The starting design is a 63-residue minibinder with three helices, set against a phage protein. Helix 3 lies across the target's N-terminal region and a proline-containing loop, which helices 1 and 2 also touch. The binder loop after helix 2 reaches toward a target strand.

Target sequence: MIEIDIKADLERLTGLSAYPVALPSSVLEGIVYQRISDPKMITGLAKTSLVQARFQITFQIPNDYSKALKLEKTVLSAWEGITHGYIGSYPVQAVQRGNFIQYKEEQTENRVIWRVTRDFIMTYPEDAE

Starting binder: MEEEELKLLKELIDAENIEEAYEAIRKLYKYYGKPNPDNYSDKQFEKYFELVKESFEEELKKQ

The predicted pose of the binder on its target:
């Protein structure tokens, strides 16, 4: 399952903990990853296991917008443009950048939570592991 | 950690079969305001569930 390799590679690249779906409320700084869709690709006459999945990666950083942007750029630079390569140990045919969204949440006078979200479109064999 | 969140995470960890695991994940996603992950096969869901469980179990130990 590619999510295992996505988690590991996010953590390796950023030094932050990565969680599926959401951060626990006790965690202020971290990364969230989520599969949004994974339509199957139809290629020629042979049936393939290729999917073109959309993953949302959110970088949540308190009080440091520049850090959130730097972490997003680090992951983008590592993943964007992969062709016949890997996410961690998971074989991928392609990784393309997708949408970019930013939010801030003002929790207190002295705490602003920045959330920077980048979508990645990943083409990979669904059953590679 | 909030009381409802803690309850849902304990239900996730305590799930004993695939039906309980699906329900625990559904409740957790609803709590976080996230769409239900319904595009997994049973085999993929079992691996995903272990990933989710492992990710949050580690955080629960810190509480």
């Amino acid at each position: 399952m590619i999510e295992i390799d996505i988690k590991a590679d996010l953590e390796r690249l950023t030094g932050l903990s990565a969680y599926p779906v959401a951060l626990p409320s006790s965690v202020l700084e971290g990364i969230v990853y989520q599969r949004i869709s994974d339509p199957k690709m139809i290629t020629g006459l042979a049936k393939t296991s290729l999917v073109q999945a959309r993953f949302q990666i959110t970088f949540q950083i308190p009080n440091d917008y520049s850090k959130a942007l730097k972490l997003e750029k680090t992951v983008l630079s590592a993943w964007e443009g992969i062709t016949h390569g890997y996410i961690g140990s998971y074989p991928v045919q392609a990784v393309q950048r997708g949408n970019f969204i930013q939010y801030k949440e003002e929790q207190t006078e002295n705490r602003v939570i920045w959330r920077v979200t980048r979508d990645f479109i990943m083409t990979y064999p669904e059953d590679a592991e | 950690m909030e009381e409802e969140e803690l309850k849902l995470l304990k239900e996730l960890i305590d799930a004993e079969n695939i039906e309980e695991a699906y329900e625990a994940i559904r409740k957790l996603y609803k709590y976080y305001g996230k769409p239900n992950p319904d595009n997994y096969s049973d085999k993929q869901f079992e691996k995903y569930f272990e990933l989710v469980k492992e990710s949050f179990e580690e955080e629960l130990k810190k509480q």

Every structure and outcome here comes from computation, and none has been measured in a lab.

## Step 1: Glu23→Ile

Binder Glu23, in helix 2, makes no lasting contact with the target. Once Glu23→Ile is in the sequence, predicted affinity is essentially unchanged. Isoleucine finds no partner either, which probably explains the indifference. The parent, meaning the best design so far, keeps glutamate.

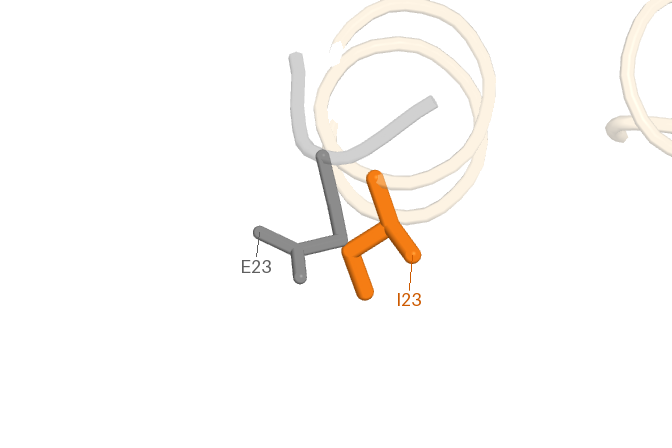
Glu23→Ile, with the old side chain gray and the new one orange; target residues, blue in close-ups, are too distant to appear. In every panel, a dashed line is a polar contact in that particular model; a bond that most other predictions lack is treated as absent in the text.

## Step 2: Leu51→Ala

In helix 3, Leu51 rests against target Glu3, Ile4 and Tyr33. On this prediction, Leu51→Ala would make binding weaker. The variant cannot be placed reliably, but alanine is presumably too short to fill the space that leucine occupies. Leucine stays.

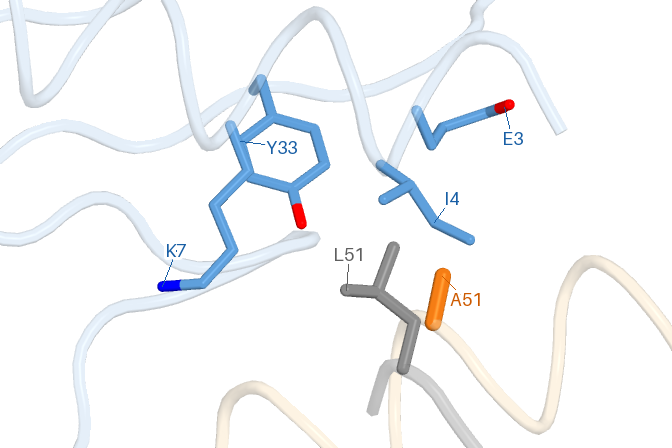
Leu51→Ala beside target Glu3, Ile4, Lys7 and Tyr33.

## Step 3: Tyr48→Phe

Tyr48, also in helix 3, lies against target Met1 and Pro20. For the Tyr48→Phe variant, computed affinity rises relative to the parent. Phenylalanine keeps both partners and lacks only the hydroxyl, a polar group that may be costly to bury among nonpolar side chains. The change is carried forward.

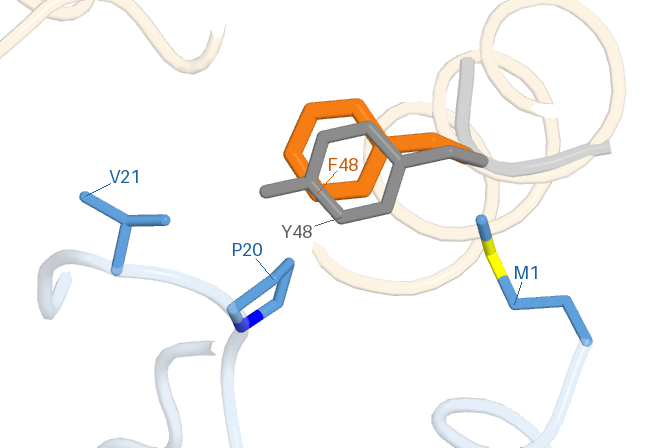
Tyr48→Phe with target Met1, Pro20 and Val21.

## Step 4: Glu5→Ser

From helix 1, Glu5 touches target Ser25 and hydrogen-bonds to both its side chain and its backbone. Introduce Glu5→Ser and what you get is a steep decline in predicted binding. No dependable arrangement of the complex emerges. Serine can form hydrogen bonds, but probably lacks the reach and paired oxygens that suit glutamate to this spot. The parent stands.

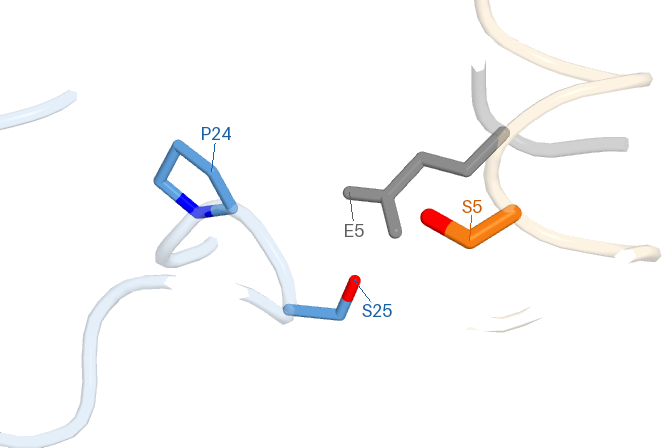
Glu5→Ser near target Pro24 and Ser25.

## Step 5: Glu5→His + Leu51→Arg

This step replaces both Glu5, the partner of target Ser25, and Leu51, which meets target Glu3, Ile4 and Tyr33. Modelled binding with the pair worsens greatly, and neither change is kept. The binder's placement becomes uncertain. Histidine may miss glutamate's hydrogen bonds, and arginine may bring charge into a partly nonpolar site, but their effects cannot be separated.

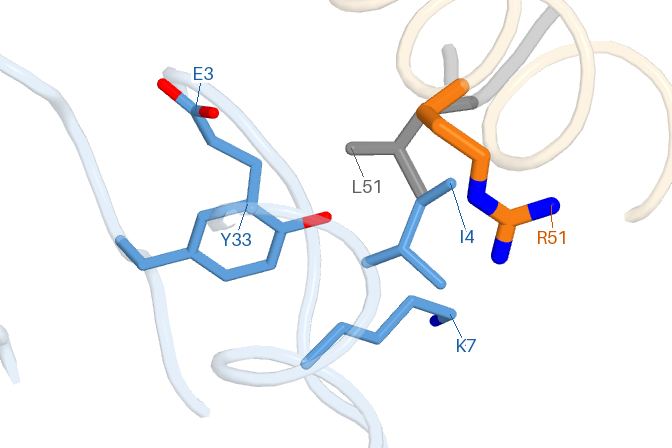
Leu51→Arg among target Glu3, Ile4, Lys7 and Tyr33.

## Step 6: Lys34→Arg

Lys34, in the loop after helix 2, leans on target Val21. With Lys34→Arg in the sequence, affinity is expected to be higher. Arginine hydrogen-bonds to target Gln34 and the Val21 backbone, and touches target Ala22. Its broad guanidinium group can serve several acceptors at once, a likely advantage.

Nearby, binder Leu28 now meets target Val21 and the backbone of binder Pro35 bonds to target Gln34, while binder Tyr29 loses a bond to the backbone of target Pro20. This variant becomes the parent.

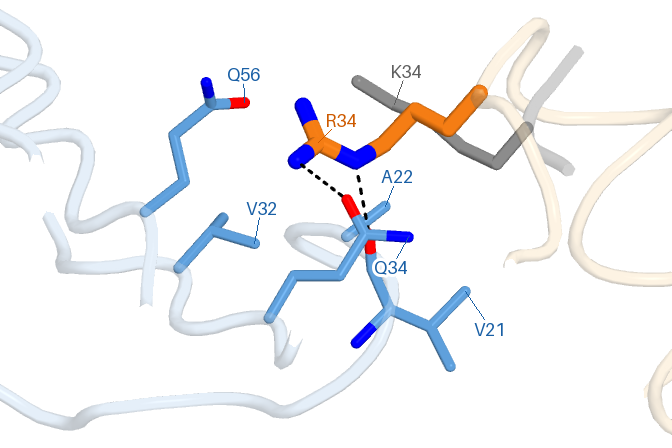
Lys34→Arg with target Val21, Ala22, Val32, Gln34 and Gln56.

## Step 7: Tyr32→Gly + Tyr40→Gln

Tyr32 in helix 2 covers target Ala22. Binder loop residue Tyr40 lies against target Met1, Glu3 and Arg35, hydrogen-bonding to the glutamate. On this prediction, the two changes would make binding far weaker, so both are dropped. There is no trustworthy structure to inspect, but removing two rings plausibly costs much contact surface, and glycine may also loosen the helix.

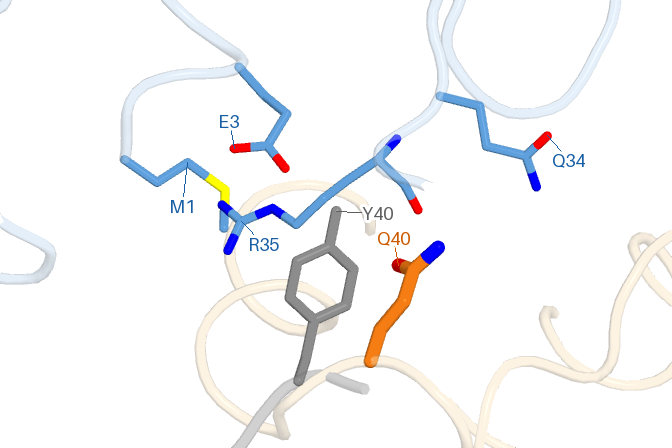
Tyr40→Gln, overlaid on the parent's pose, with target Met1, Glu3, Gln34 and Arg35.

## Step 8: Pro35→Lys

Pro35, in the binder loop, bonds to target Gln34 through its backbone. For the Pro35→Lys variant, predicted affinity stays about level. Lysine makes the same backbone hydrogen bond, suggesting that the side chain matters little here. The parent retains proline.

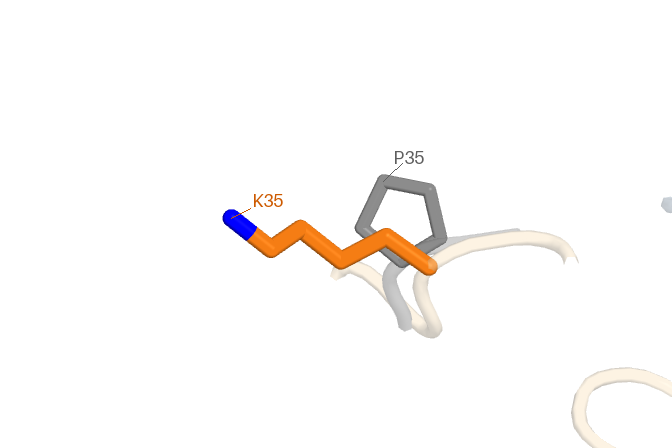
Pro35→Lys, with no target residue near enough to be drawn.

## Step 9: Asn39→Asp + Phe56→Ile

Binder loop residue Asn39 only grazes the target from Arg35 to Asp38, while Phe56 in helix 3 presses on target Tyr19, Pro20 and Pro24. Introduce both changes and you get a large decline in computed binding, with no clear bound position. Aspartate could repel target Asp38, and isoleucine lacks the flat ring that fits well against prolines. Either could be responsible, and neither is kept.

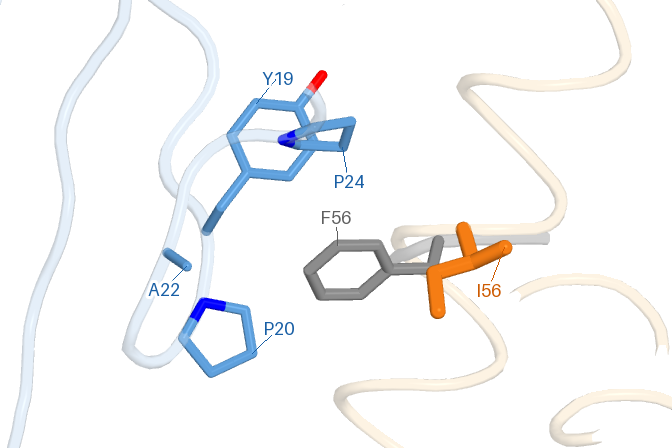
Phe56→Ile beside target Tyr19, Pro20, Ala22 and Pro24.

## Step 10: Asn39→Trp + Glu59→Leu

The lightly engaged binder Asn39 now changes alongside Glu59 in helix 3, which hydrogen-bonds to target Tyr19 and Ser26 and touches target Tyr19, Pro24 and Val27. Predicted binding with this pair worsens sharply, so the parent stays.

Tryptophan meets target Ser37 and Asp38, while leucine retains target Pro24 and Val27 without the hydrogen bonds. Binder Leu28, Arg34 and Pro35 also lose contacts. The cost may lie in the missing bonds, a loop disturbed by the bulky ring, or both.

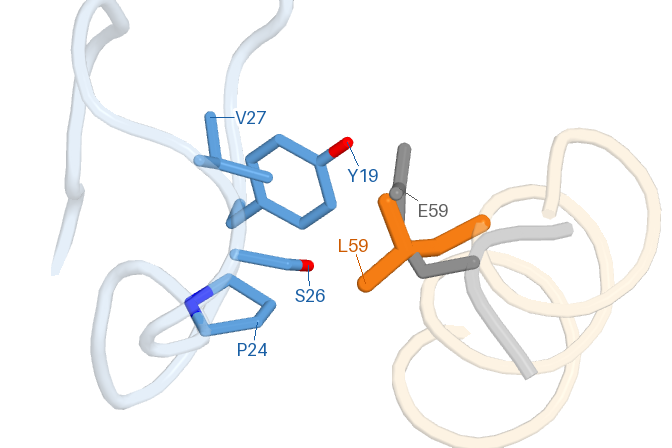
Glu59→Leu with target Tyr19, Pro24, Ser26 and Val27.

## Step 11: Val52→Arg + Gln63→Ile

Val52 in helix 3 sits on target Pro20, and the binder's terminal Gln63 just brushes target Ser26. Once both changes are in the sequence, expected affinity is far lower, and they are set aside. The modelled complex is too uncertain to read. A long, charged arginine crowding valine's nonpolar spot is a plausible cause, though it is not tested alone.

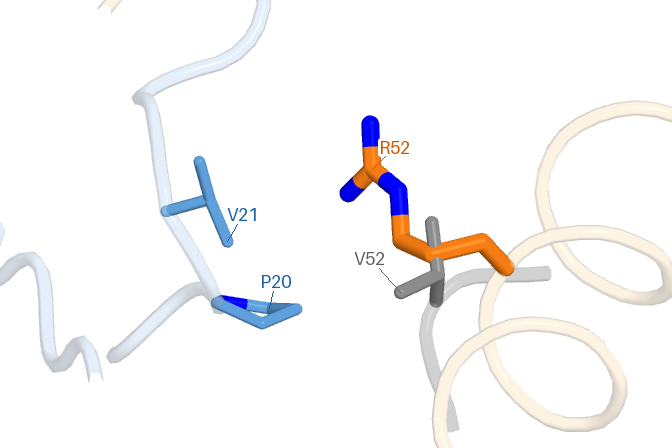
Val52→Arg next to target Pro20 and Val21.

## Step 12: Tyr22→Arg + Ser55→Val

Tyr22 in helix 2 has no regular target partner, and Ser55 in helix 3 touches target Pro20. By this prediction, the pair would make binding stronger. Arginine remains out of contact, while valine reaches target Lys7, Tyr19 and Pro20. Its added nonpolar surface is a reasonable explanation, although neither change is isolated. Binder Glu59 meanwhile lets go of target Ser26 and Val27. Both changes join the parent.

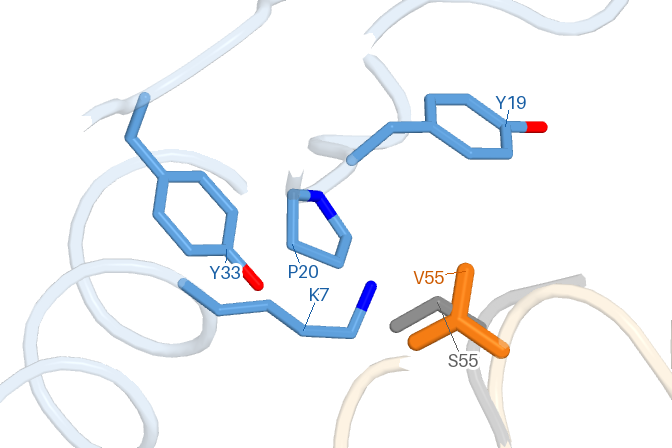
Ser55→Val among target Lys7, Tyr19, Pro20 and Tyr33.

## Step 13: Tyr40→His + Glu59→Leu

In this parent, Tyr40 hydrogen-bonds to target Glu3 and touches target Met1 and Arg35. Binder Glu59 bonds to target Tyr19 and rests against it and target Pro24. For the double variant, computed affinity falls.

Histidine engages only target Arg35, while leucine lies against target Tyr19, Pro24 and Val27 with no hydrogen bond. Loop contacts also shift, with binder Arg34 releasing target Val21 and Ala22. The new contacts apparently fail to repay those lost, and the parent stands.

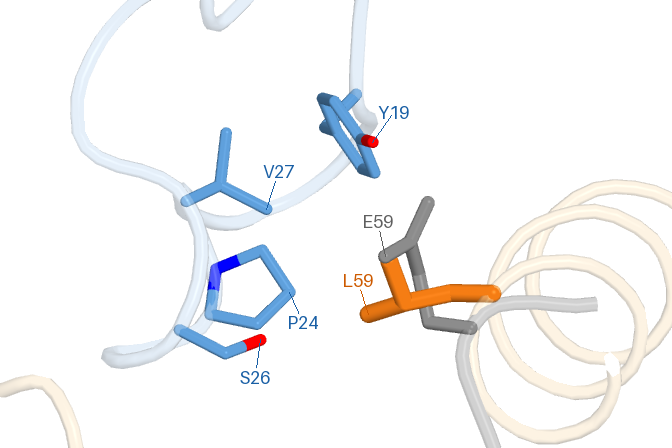
Glu59→Leu beside target Tyr19, Pro24, Ser26 and Val27.

## Step 14: Phe48→Ile

Binder Phe48 spans target Met1 and Pro20. Introduce Phe48→Ile and the result is a large drop in predicted binding. Isoleucine keeps the methionine contact but loses the proline, and other contacts rearrange. Since tyrosine and phenylalanine both reach both partners, this site seems to need a ring's length and shape as well as nonpolar character. Phenylalanine stays.

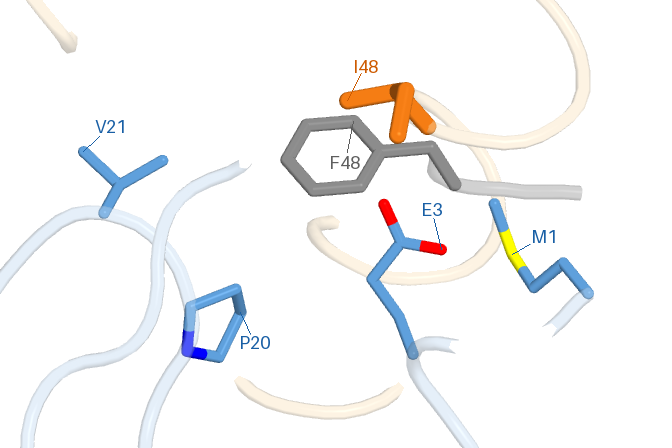
Phe48→Ile with target Met1, Glu3, Pro20 and Val21.

## Step 15: Arg26→Glu + Gln44→Leu

Arg26 in helix 2 has no persistent target contact, while Gln44 in helix 3 hydrogen-bonds to target Asp38. Modelled binding with these changes improves, and both are carried forward.

Glutamate also stays clear of the target, whereas leucine settles against target Met1 and Glu129. Binder Met1, Tyr29 and Asn39 gain contacts, and binder Arg34 loses its bond to target Gln34. Covering a methionine may be worth more than glutamine's hydrogen bond, but the charge reversal could also contribute.

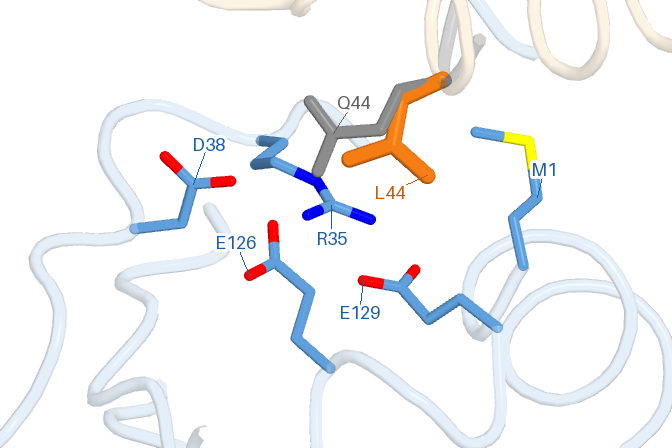
Gln44→Leu near target Met1, Arg35, Asp38, Glu126 and Glu129.

## Step 16: Pro37→Leu

Binder loop residue Pro37 lies on Gln34 and Ile36 of the target strand. Once Pro37→Leu is in place, predicted affinity is lower. Leucine touches only the isoleucine, binder Asn39 loses its bonds to the strand's backbone, and binder Met1 leaves target Pro24. Proline, whose rigidity probably holds the loop in position, is retained.

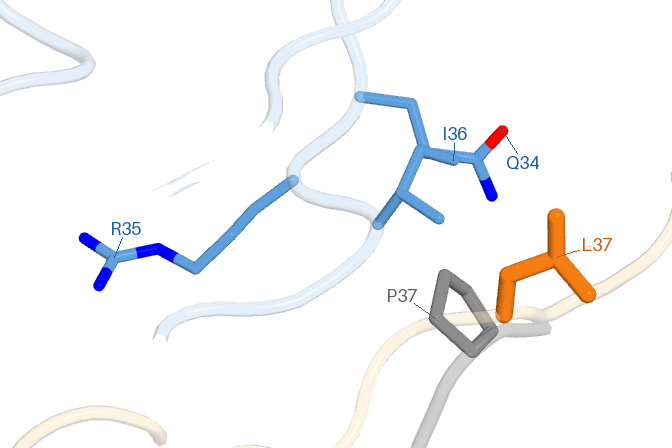
Pro37→Leu against target Gln34, Arg35 and Ile36.

## Step 17: Tyr32→Arg + Tyr40→Arg

Binder Tyr32 covers target Ala22 and Pro24, while binder Tyr40 contacts target Met1, Glu3 and Arg35. On this prediction, two arginines in their place would make binding weaker, and neither is kept.

Binder Arg32 keeps target Ala22 and bonds to the backbone of target Val21. Binder Arg40 forms a salt bridge with target Glu3, but leaves target Met1 and sits close to the positive target Arg35. Repulsion and lost ring packing may outweigh the new polar contacts.

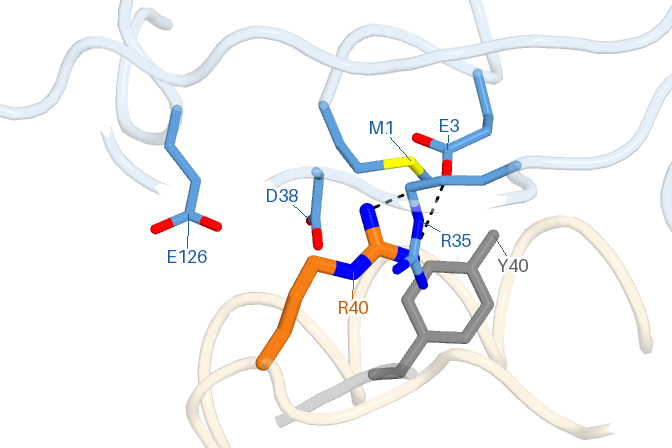
Tyr40→Arg with target Met1, Glu3, Arg35, Asp38 and Glu126.

## What the predictions favor

The best design combines Tyr22→Arg + Arg26→Glu + Lys34→Arg + Gln44→Leu + Tyr48→Phe + Ser55→Val. It is predicted to bind far better than the start, with a confidently modelled interface.

Final binder: MEEEELKLLKELIDAENIEEAREAIEKLYKYYGRPNPDNYSDKLFEKFFELVKEVFEEELKKQ

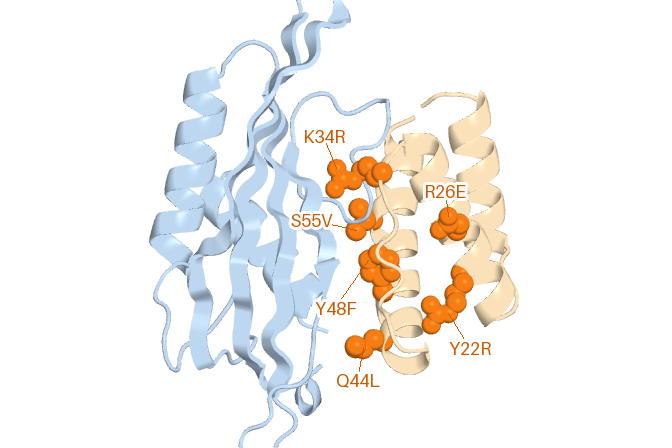
The final complex, with the target pale blue, the binder pale orange and side chains that differ from the start as orange spheres.

The predictions favor a nonpolar face on helix 3 over target Met1, Pro20 and Tyr33, with phenylalanine at binder position 48 and leucine at 51. Binder Leu44, Val52, Val55 and Phe56 extend that face, though their support comes only from paired changes.

Around it, they favor polar groups with enough reach: binder Glu5 for target Ser25, binder Arg34 for the backbone of target Val21, and probably binder Glu59 for target Tyr19. The binder also fares better with proline at 37 and, on paired evidence, tyrosines at 32 and 40. The changes to avoid are those that shrink the central side chains, put charge among them, remove contacting rings or shorten binder Glu5.